# Reading a nanobody interface with the chaperone NapD

The target, NapD from Alphaproteobacteria: MLNICGCLVHTMPEMTDSVIAAINEIEGGEVHAQEDGRIVVTVEDTETQRASEQIMDMHQIPGVLTVTLTYHHFEEMGASAPNLDQPTH

The starting nanobody (VHH): EVQLVESGGGLVQPGGSLTLSCAASGSTFGIVAMAWYRQAPGKKRELVAGINILGYTAYMDSVKGRFTISRDNAKNSVYLQMNSLRAEDTAVYYCAAYEEDDSLTEYWGQGTLVTVSS

This is the structural model for those sequences.
């Protein structure tokens, strides 16, 4: 099962570099961009931690003011292969 | 709409203490974080301390150990306890609140002046 969340992390600008480093230590986390204390991040499910748990953990990083969910992509993998471009019943 | 009102500023001697208060009113349900900023004359506004929805705090290095941010959810208020004040802490202190929506909306108070002088 693939669950990917896009997040906007708002942080104290002076702590941007340390916050980015902490996010990159999160197994499912990836930093895509940053500007003026706003960091664009994706997180995805791993074997040990769901994306939702990773989002909650980001609130604990020193300097993080908010974590806003901006994008959610959910893809079920396995015995059936639903089309991503069409609704399933 | 959120309104923020700061209070508690004033004149204090070096080494003294002040407590700043910020009360939020209006539609405060969506507020996910609050923070204190300060702006000294001729300088950029800088983030001093923040507290998020889970109660985790962050501070600028220069105020760590001297300032404490806290939140009273029942009163929709945030406080900044400032101890061991120095001349360089002189600034207008602003309360900020952040509302989560499609984007992060910022609300600002009018500011309260803190002067640290002998």
């Amino acid at each position: 099962m693939l669950n990917i969340c896009g997040c906007l992390v708002h942080t104290m600008p002076e702590m941007t570099d340390s916050v980015i480093a902490a996010i990159n230590e999160i197994e499912g986390g990836e930093v895509h961009a940053q500007e003026d204390g706003r960091i664009v991040v994706t997180v995805e499910d791993t074997e040990t931690q769901r994306a939702s748990e990773q989002i909650m953990d980001m609130h604990q990083i020193p300097g993080v003011l908010t974590v806003t969910l901006t994008y959610h992509h959910f893809e079920e993998m396995g015995a059936s292969a639903p089309n991503l471009d069409q609704p399933t019943h | 709409e959120v309104q923020l009102v700061e209070s508690g500023g004033g004149l204090v001697q070096p080494g003294g203490s002040l407590t700043l208060s910020c009360a939020a009113s209006g539609s405060t349900f969506g507020i996910v974080a609050m923070a204190w900023y300060r702006q000294a004359p001729g300088k950029k506004r800088e983030l001093v301390a923040g507290i998020n929805i889970l109660g985790y705090t962050a501070y600028m290095d220069s105020v760590k150990g001297r300032f404490t941010i806290s939140r009273d959810n029942a009163k929709n208020s945030v406080y900044l306890q400032m101890n061991s004040l120095r001349a360089e802490d002189t600034a207008v202190y602003y309360c900020a609140a952040y509302e989560e929506d499609d984007s992060l909306t910022e609300y600002w108070g009018q500011g309260t002046l803190v002067t640290v002088s002998s």

The site on NapD combines helix residues Glu14, Met15, His59 and Gln60, strand residues His10, Leu65, Thr66 and Thr68, and loop residues Met12 and Ile61 through Val64. However plausible they look, all structures and binding effects here are computed, not measured.

Numbering is sequential along each chain and follows no antibody scheme. Every substitution is in the binder, and each mutant is made from and compared with the baseline, the best design so far.

## Across the three binding loops

What happens with Ala58Tyr in CDR2 and Glu106Ala in CDR3?

Result: Predicted affinity is about the same, and the start remains the baseline. The binder gains a ring and loses a charge, but neither design is placed reliably enough on NapD to assign contacts.

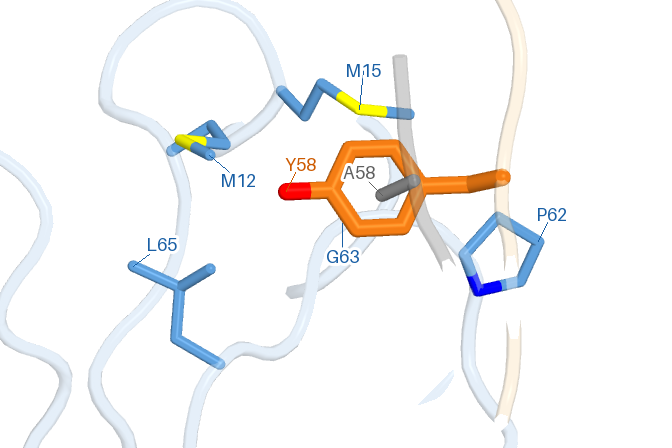
Ala58Tyr near target Met15 and Pro62, with the old side chain gray, the new one orange and target residues blue. Dashes in these pictures mark polar contacts in a single prediction; the description keeps to bonds found in a majority of the models.

How does CDR3 respond to Tyr98Pro?

Result: The substitution is computed to be unfavorable. Proline removes an aromatic ring and restricts the backbone; without a dependable pose, either could be the cause.

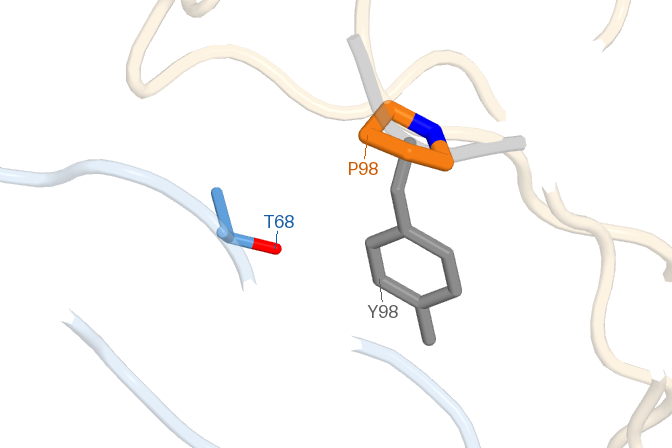
Tyr98Pro near target Thr68, with the old binder laid onto the new pose.

What about Tyr98Asp, together with Val32Ile in CDR1?

Result: This mutant comes out behind in the prediction. A short acid replaces the ring while position 32 grows by one carbon, and the uncertain docking cannot separate their effects.

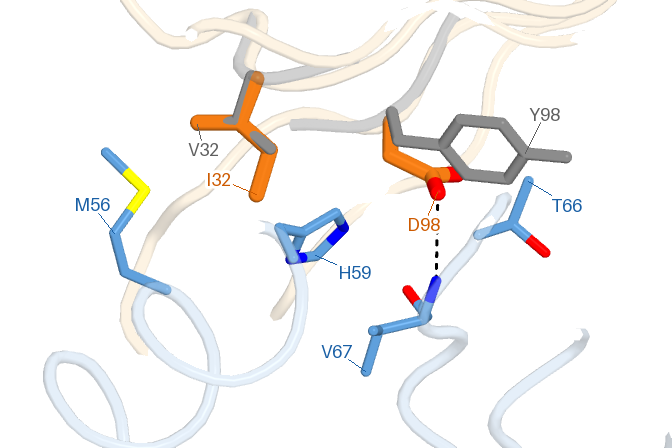
Tyr98Asp and Val32Ile near target His59 and Thr66, with the old binder laid onto the new pose.

Where do Ala33Thr in CDR1 and Glu106Leu in CDR3 lead?

Result: Predicted affinity falls. Threonine adds polar bulk and leucine replaces a charge with hydrocarbon, but no trustworthy contacts explain the loss.

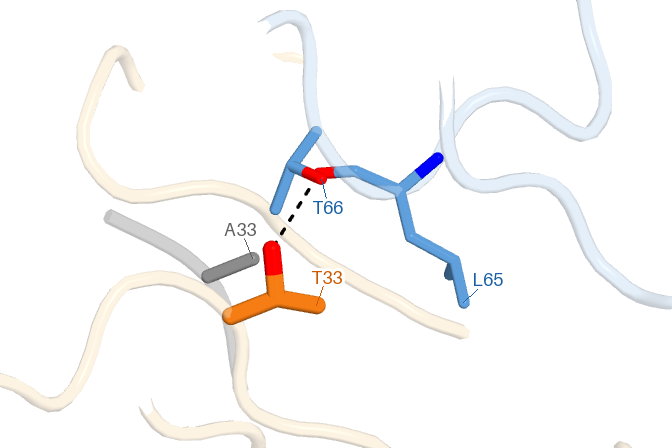
Ala33Thr near target Leu65 and Thr66.

What if two rings are replaced, by Tyr59Leu in CDR2 and Tyr98Asn in CDR3?

Result: The pair is inferior by the score, and its placement is unresolved. Every mutant lacking binder Tyr98 has lost ground, which suggests the tyrosine is useful, although only the proline substitution isolates that position.

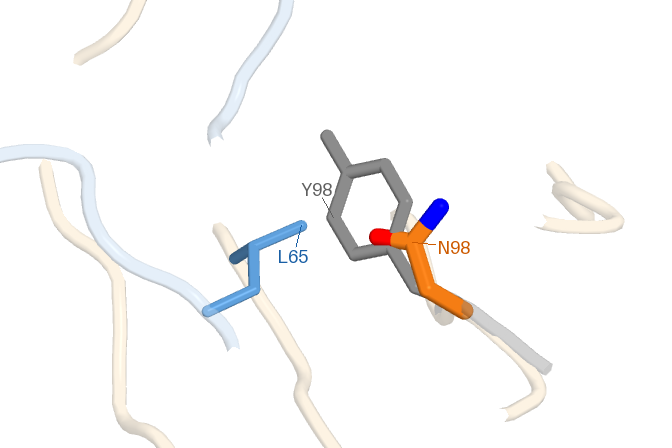
Tyr98Asn near target Leu65, with the old binder laid onto the new pose.

## CDR2 and the target's His59 to Leu65 stretch

What does Ala58Tyr do alone?

Result: It is predicted to be tolerated, with no clear gain, and is not kept. The mutant does have a readable pose, with the ring against target Met15 and Pro62. Plausible contacts need not make a better design.

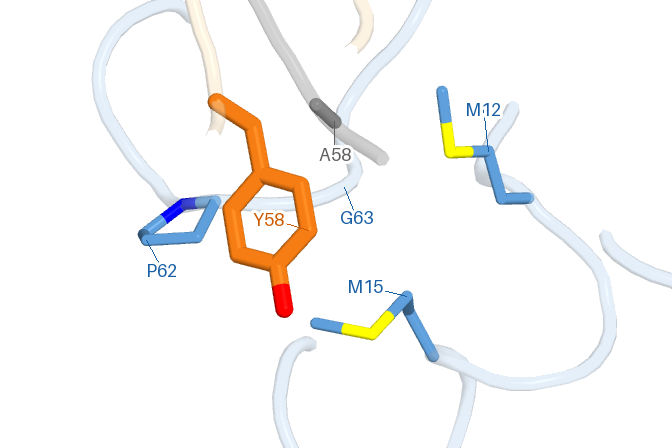
Ala58Tyr near target Met12, Met15, Pro62 and Gly63.

How do Asn52Thr and Leu54Asn fare in CDR2?

Result: Together they are predicted to be damaging. Position 52 loses its amide and position 54 turns polar, but the pose is too uncertain to show what either touches.

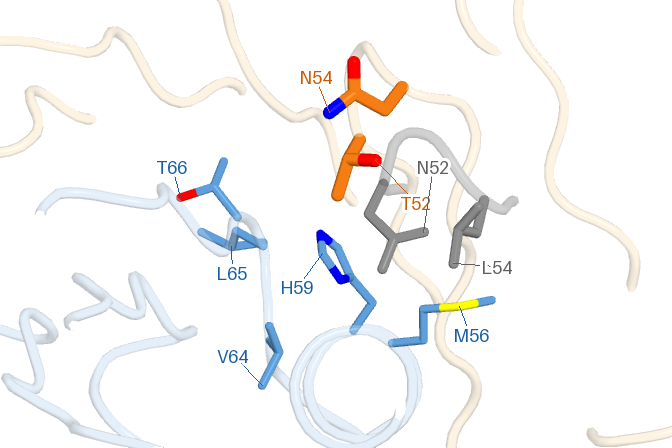
Asn52Thr and Leu54Asn near target His59, Val64 and Leu65.

And if Asn52Thr accompanies Ala58Tyr?

Result: The prediction is roughly level, so the start stays. Threonine seems tolerated in this poorly defined complex, which tentatively points to Leu54Asn as the cause of the preceding loss.

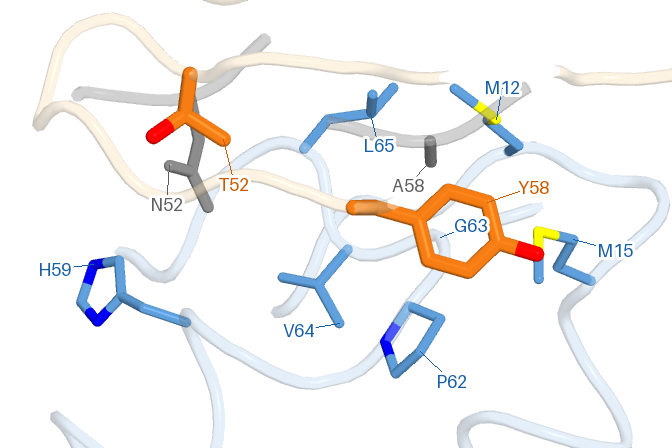
Asn52Thr and Ala58Tyr near target Met15, His59, Pro62 and Val64.

What follows from Tyr56Ile, also in CDR2?

Result: Predicted affinity rises sharply, and this mutant becomes the baseline. Where the start had no settled placement, the binder now docks with Ile56 against target Gln60 and Pro62. A compact, branched hydrocarbon probably fits beside the proline ring better than a long phenol does.

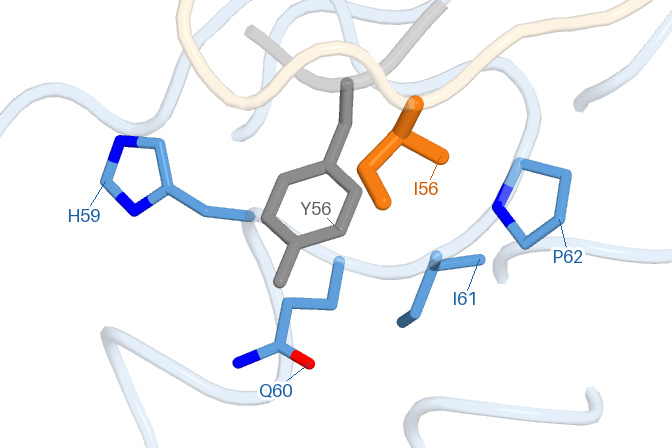
Tyr56Ile near target His59, Gln60, Ile61 and Pro62.

With Ile56 in place, what do Val32Ile and Asn52Thr do?

Result: They come out far behind in the prediction, and the pose becomes unreliable. In the baseline, binder Val32 touches target Thr66, while binder Asn52 lies against target Leu65 and hydrogen-bonds to the backbone of His59 and Val64. Threonine may be too short for those bonds, a cost perhaps hidden while docking was unsettled, or isoleucine may crowd Thr66.

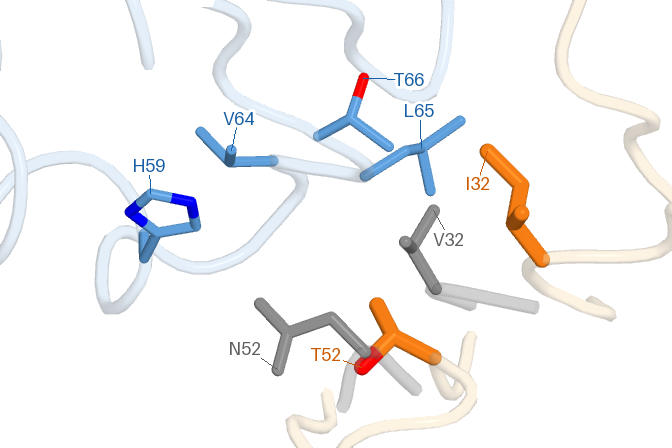
Asn52Thr and Val32Ile near target His59, Val64, Leu65 and Thr66.

## Around the target's Met12, Pro62 and Thr68

What is the effect of Ala58Ile in CDR2 with Glu100Thr in CDR3?

Result: The combination is computed to be strongly unfavorable. Binder Ala58 rests on target Pro62 and binder Glu100 hydrogen-bonds to target Thr66 and Thr68, whereas the mutant cannot be placed with confidence. Branching close to the backbone at 58 or shorter reach at 100 could be responsible.

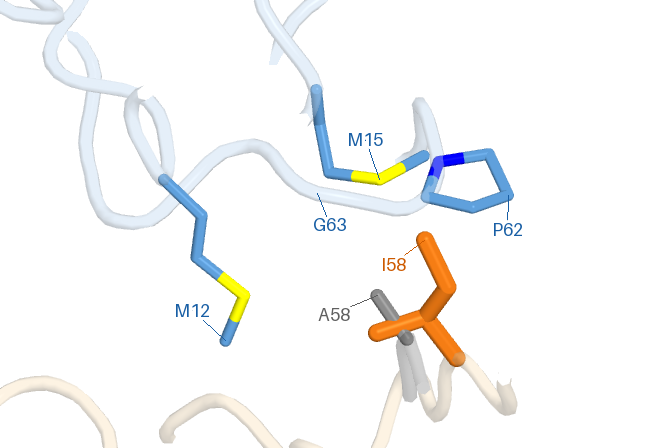
Ala58Ile near target Met12, Met15 and Pro62.

How about Gly50Ala in CDR2 with Glu99Gln in CDR3?

Result: This mutant is superior by the score, and both substitutions join the baseline. Gly50 only grazes target Met12, but alanine's methyl group packs against it, and binder Tyr37 and Tyr98 now meet that methionine too. Position 99 makes no consistent contact before or after. Better enclosure of Met12 is a plausible explanation, though removing the charge may contribute.

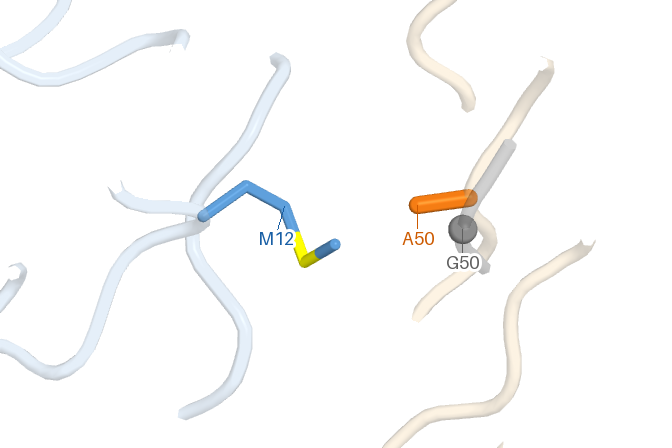
Gly50Ala beside target Met12.

What happens when Val32Ile is combined with Ile56Tyr?

Result: Predicted affinity falls steeply. Position 32 still touches target Thr66, and Tyr56 reaches target His59 as well as the Gln60 that isoleucine touched, but binder Leu47 loses its contact with target Glu14. The ring may displace the binder. The earlier single substitution at 56 makes tyrosine the likelier cause, without clearing Ile32.

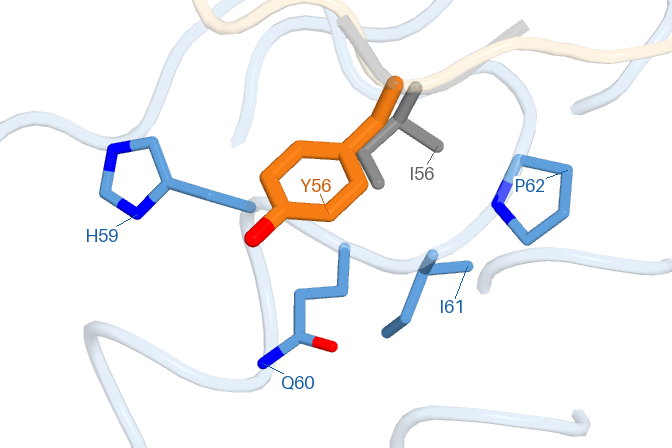
Ile56Tyr near target His59, Gln60 and Pro62.

How does CDR2 take two aromatic residues, Asn52Trp and Ile56Phe?

Result: They are predicted to be severely damaging, and no credible pose remains. Tryptophan cannot reproduce the small amide's bonds to the target backbone, and phenylalanine puts a ring where isoleucine met target Gln60. Either may spoil the fit.

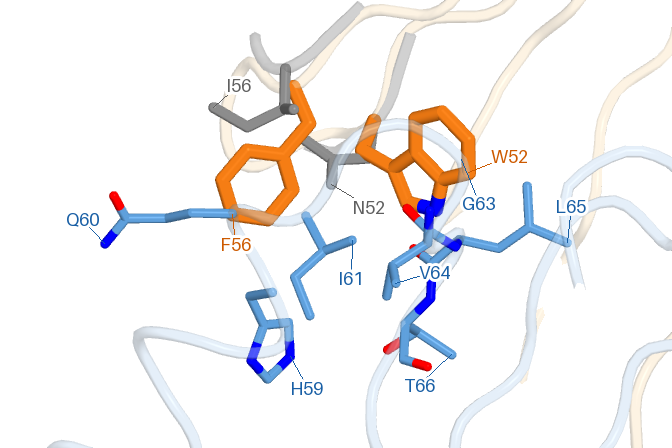
Asn52Trp and Ile56Phe near target His59, Gln60 and Val64, with the mutant laid onto the earlier design's pose.

What of Ile56Gln with Ala58Val?

Result: The pair is far inferior by the score, with uncertain docking. Glutamine brings a polar group to the position facing target Gln60, and valine adds a branch where alanine met target Pro62. Lost nonpolar packing and crowding are both possible.

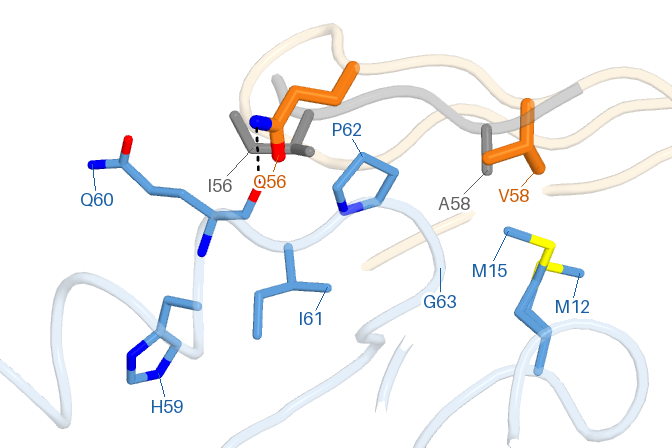
Ile56Gln and Ala58Val near target Met15, Gln60 and Pro62.

## CDR2 and CDR3 across the site

What comes of Leu54His in CDR2 and Glu100Leu in CDR3?

Result: The mutant comes out ahead in the prediction and becomes the baseline. His54 lies against target His59, as leucine did, while Leu100 replaces a hydrogen bond to target Thr68 with packing. Two histidine rings may pair well, and leucine may cover the threonine without the cost of partly burying a charge. Neither substitution can claim the gain alone.

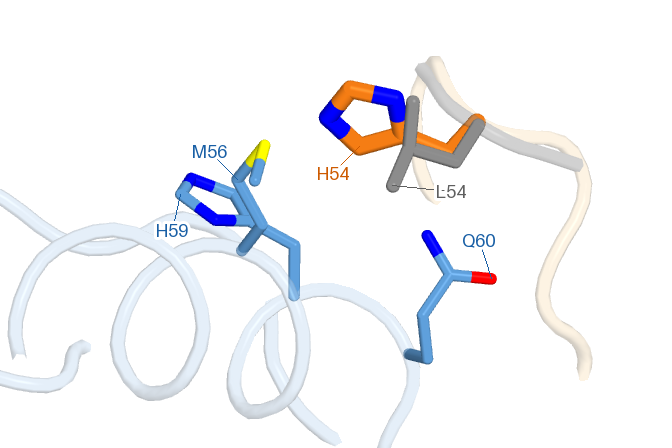
Leu54His near target Met56, His59 and Gln60.

How does the binder respond to Tyr59Gln in CDR2?

Result: Predicted affinity is essentially unchanged, and the baseline keeps tyrosine. Neither side chain engages NapD consistently, which may explain the indifference.

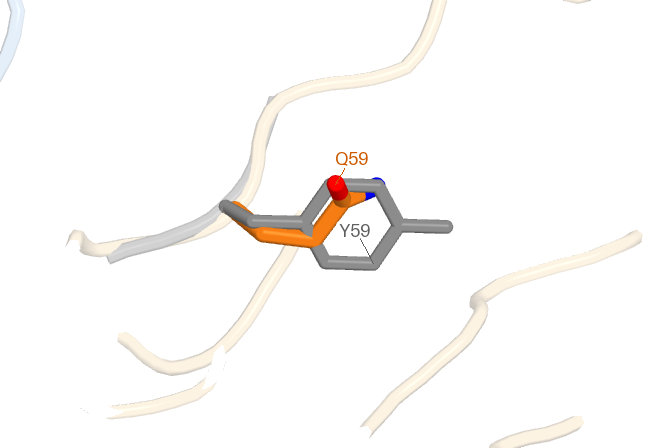
Tyr59Gln, with no target residue close enough to be drawn.

What do Ile56Asn in CDR2 and Tyr98Lys in CDR3 bring?

Result: They are computed to be highly unfavorable, and the binder's placement becomes doubtful. In the baseline, Ile56 contacts target Gln60 and Pro62, and Tyr98 covers target Met12 and Leu65. An amide and a charged amine probably suit these largely nonpolar contacts poorly, though their separate costs are unknown.

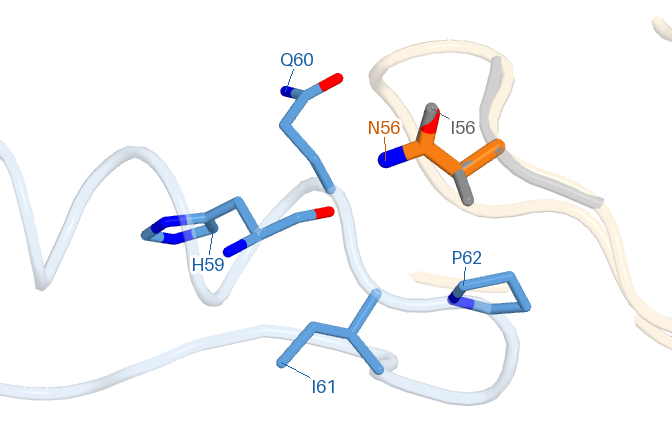
Ile56Asn near target Gln60 and Pro62, with the mutant laid onto the earlier design's pose.

## The whole interface

The best design carries Gly50Ala, Leu54His, Tyr56Ile, Glu99Gln and Glu100Leu. It stands far ahead of the start in the prediction, and its interface is modelled with moderate confidence.

Its sequence: EVQLVESGGGLVQPGGSLTLSCAASGSTFGIVAMAWYRQAPGKKRELVAAINIHGITAYMDSVKGRFTISRDNAKNSVYLQMNSLRAEDTAVYYCAAYQLDDSLTEYWGQGTLVTVSS

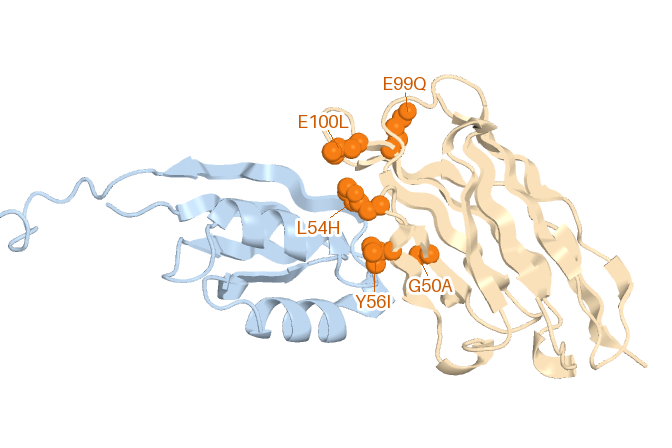
The whole final complex, with the target pale blue, the binder pale orange and side chains that differ from the start as orange spheres.

What, then, does NapD want from a binder? Most clearly, the predictions favor a compact, branched hydrophobic residue at binder position 56, with isoleucine against target Gln60 and Pro62. Nearby, they favor keeping the small amide of Asn52, which bonds to the target backbone at His59 and Val64. Alanine suffices at 58, against target Met15 and Pro62, although tyrosine is tolerated in the starting design.

Around target Met12, the favored arrangement is a nonpolar enclosure formed by binder Ala50, Tyr98 and the framework residues Tyr37 and Leu47, with Tyr37 also hydrogen-bonding to target Glu14. Along the strands, the binder's aliphatic Val32, Ala33, Leu100 and Leu104 meet target Thr66, Leu65, Thr68 and His10, respectively. Binder His54 sets a ring against target His59. Support for Ala50, His54 and Leu100 comes only from paired substitutions, and positions 37, 47 and 104 are never varied.

The predictions argue most directly against tyrosine at 56 and proline at 98. On the less certain evidence of paired substitutions, they also discourage phenylalanine or polar residues at 56, polar or charged replacements for Tyr98, tryptophan at 52, valine or isoleucine at 58, and extra bulk at 32 or 33.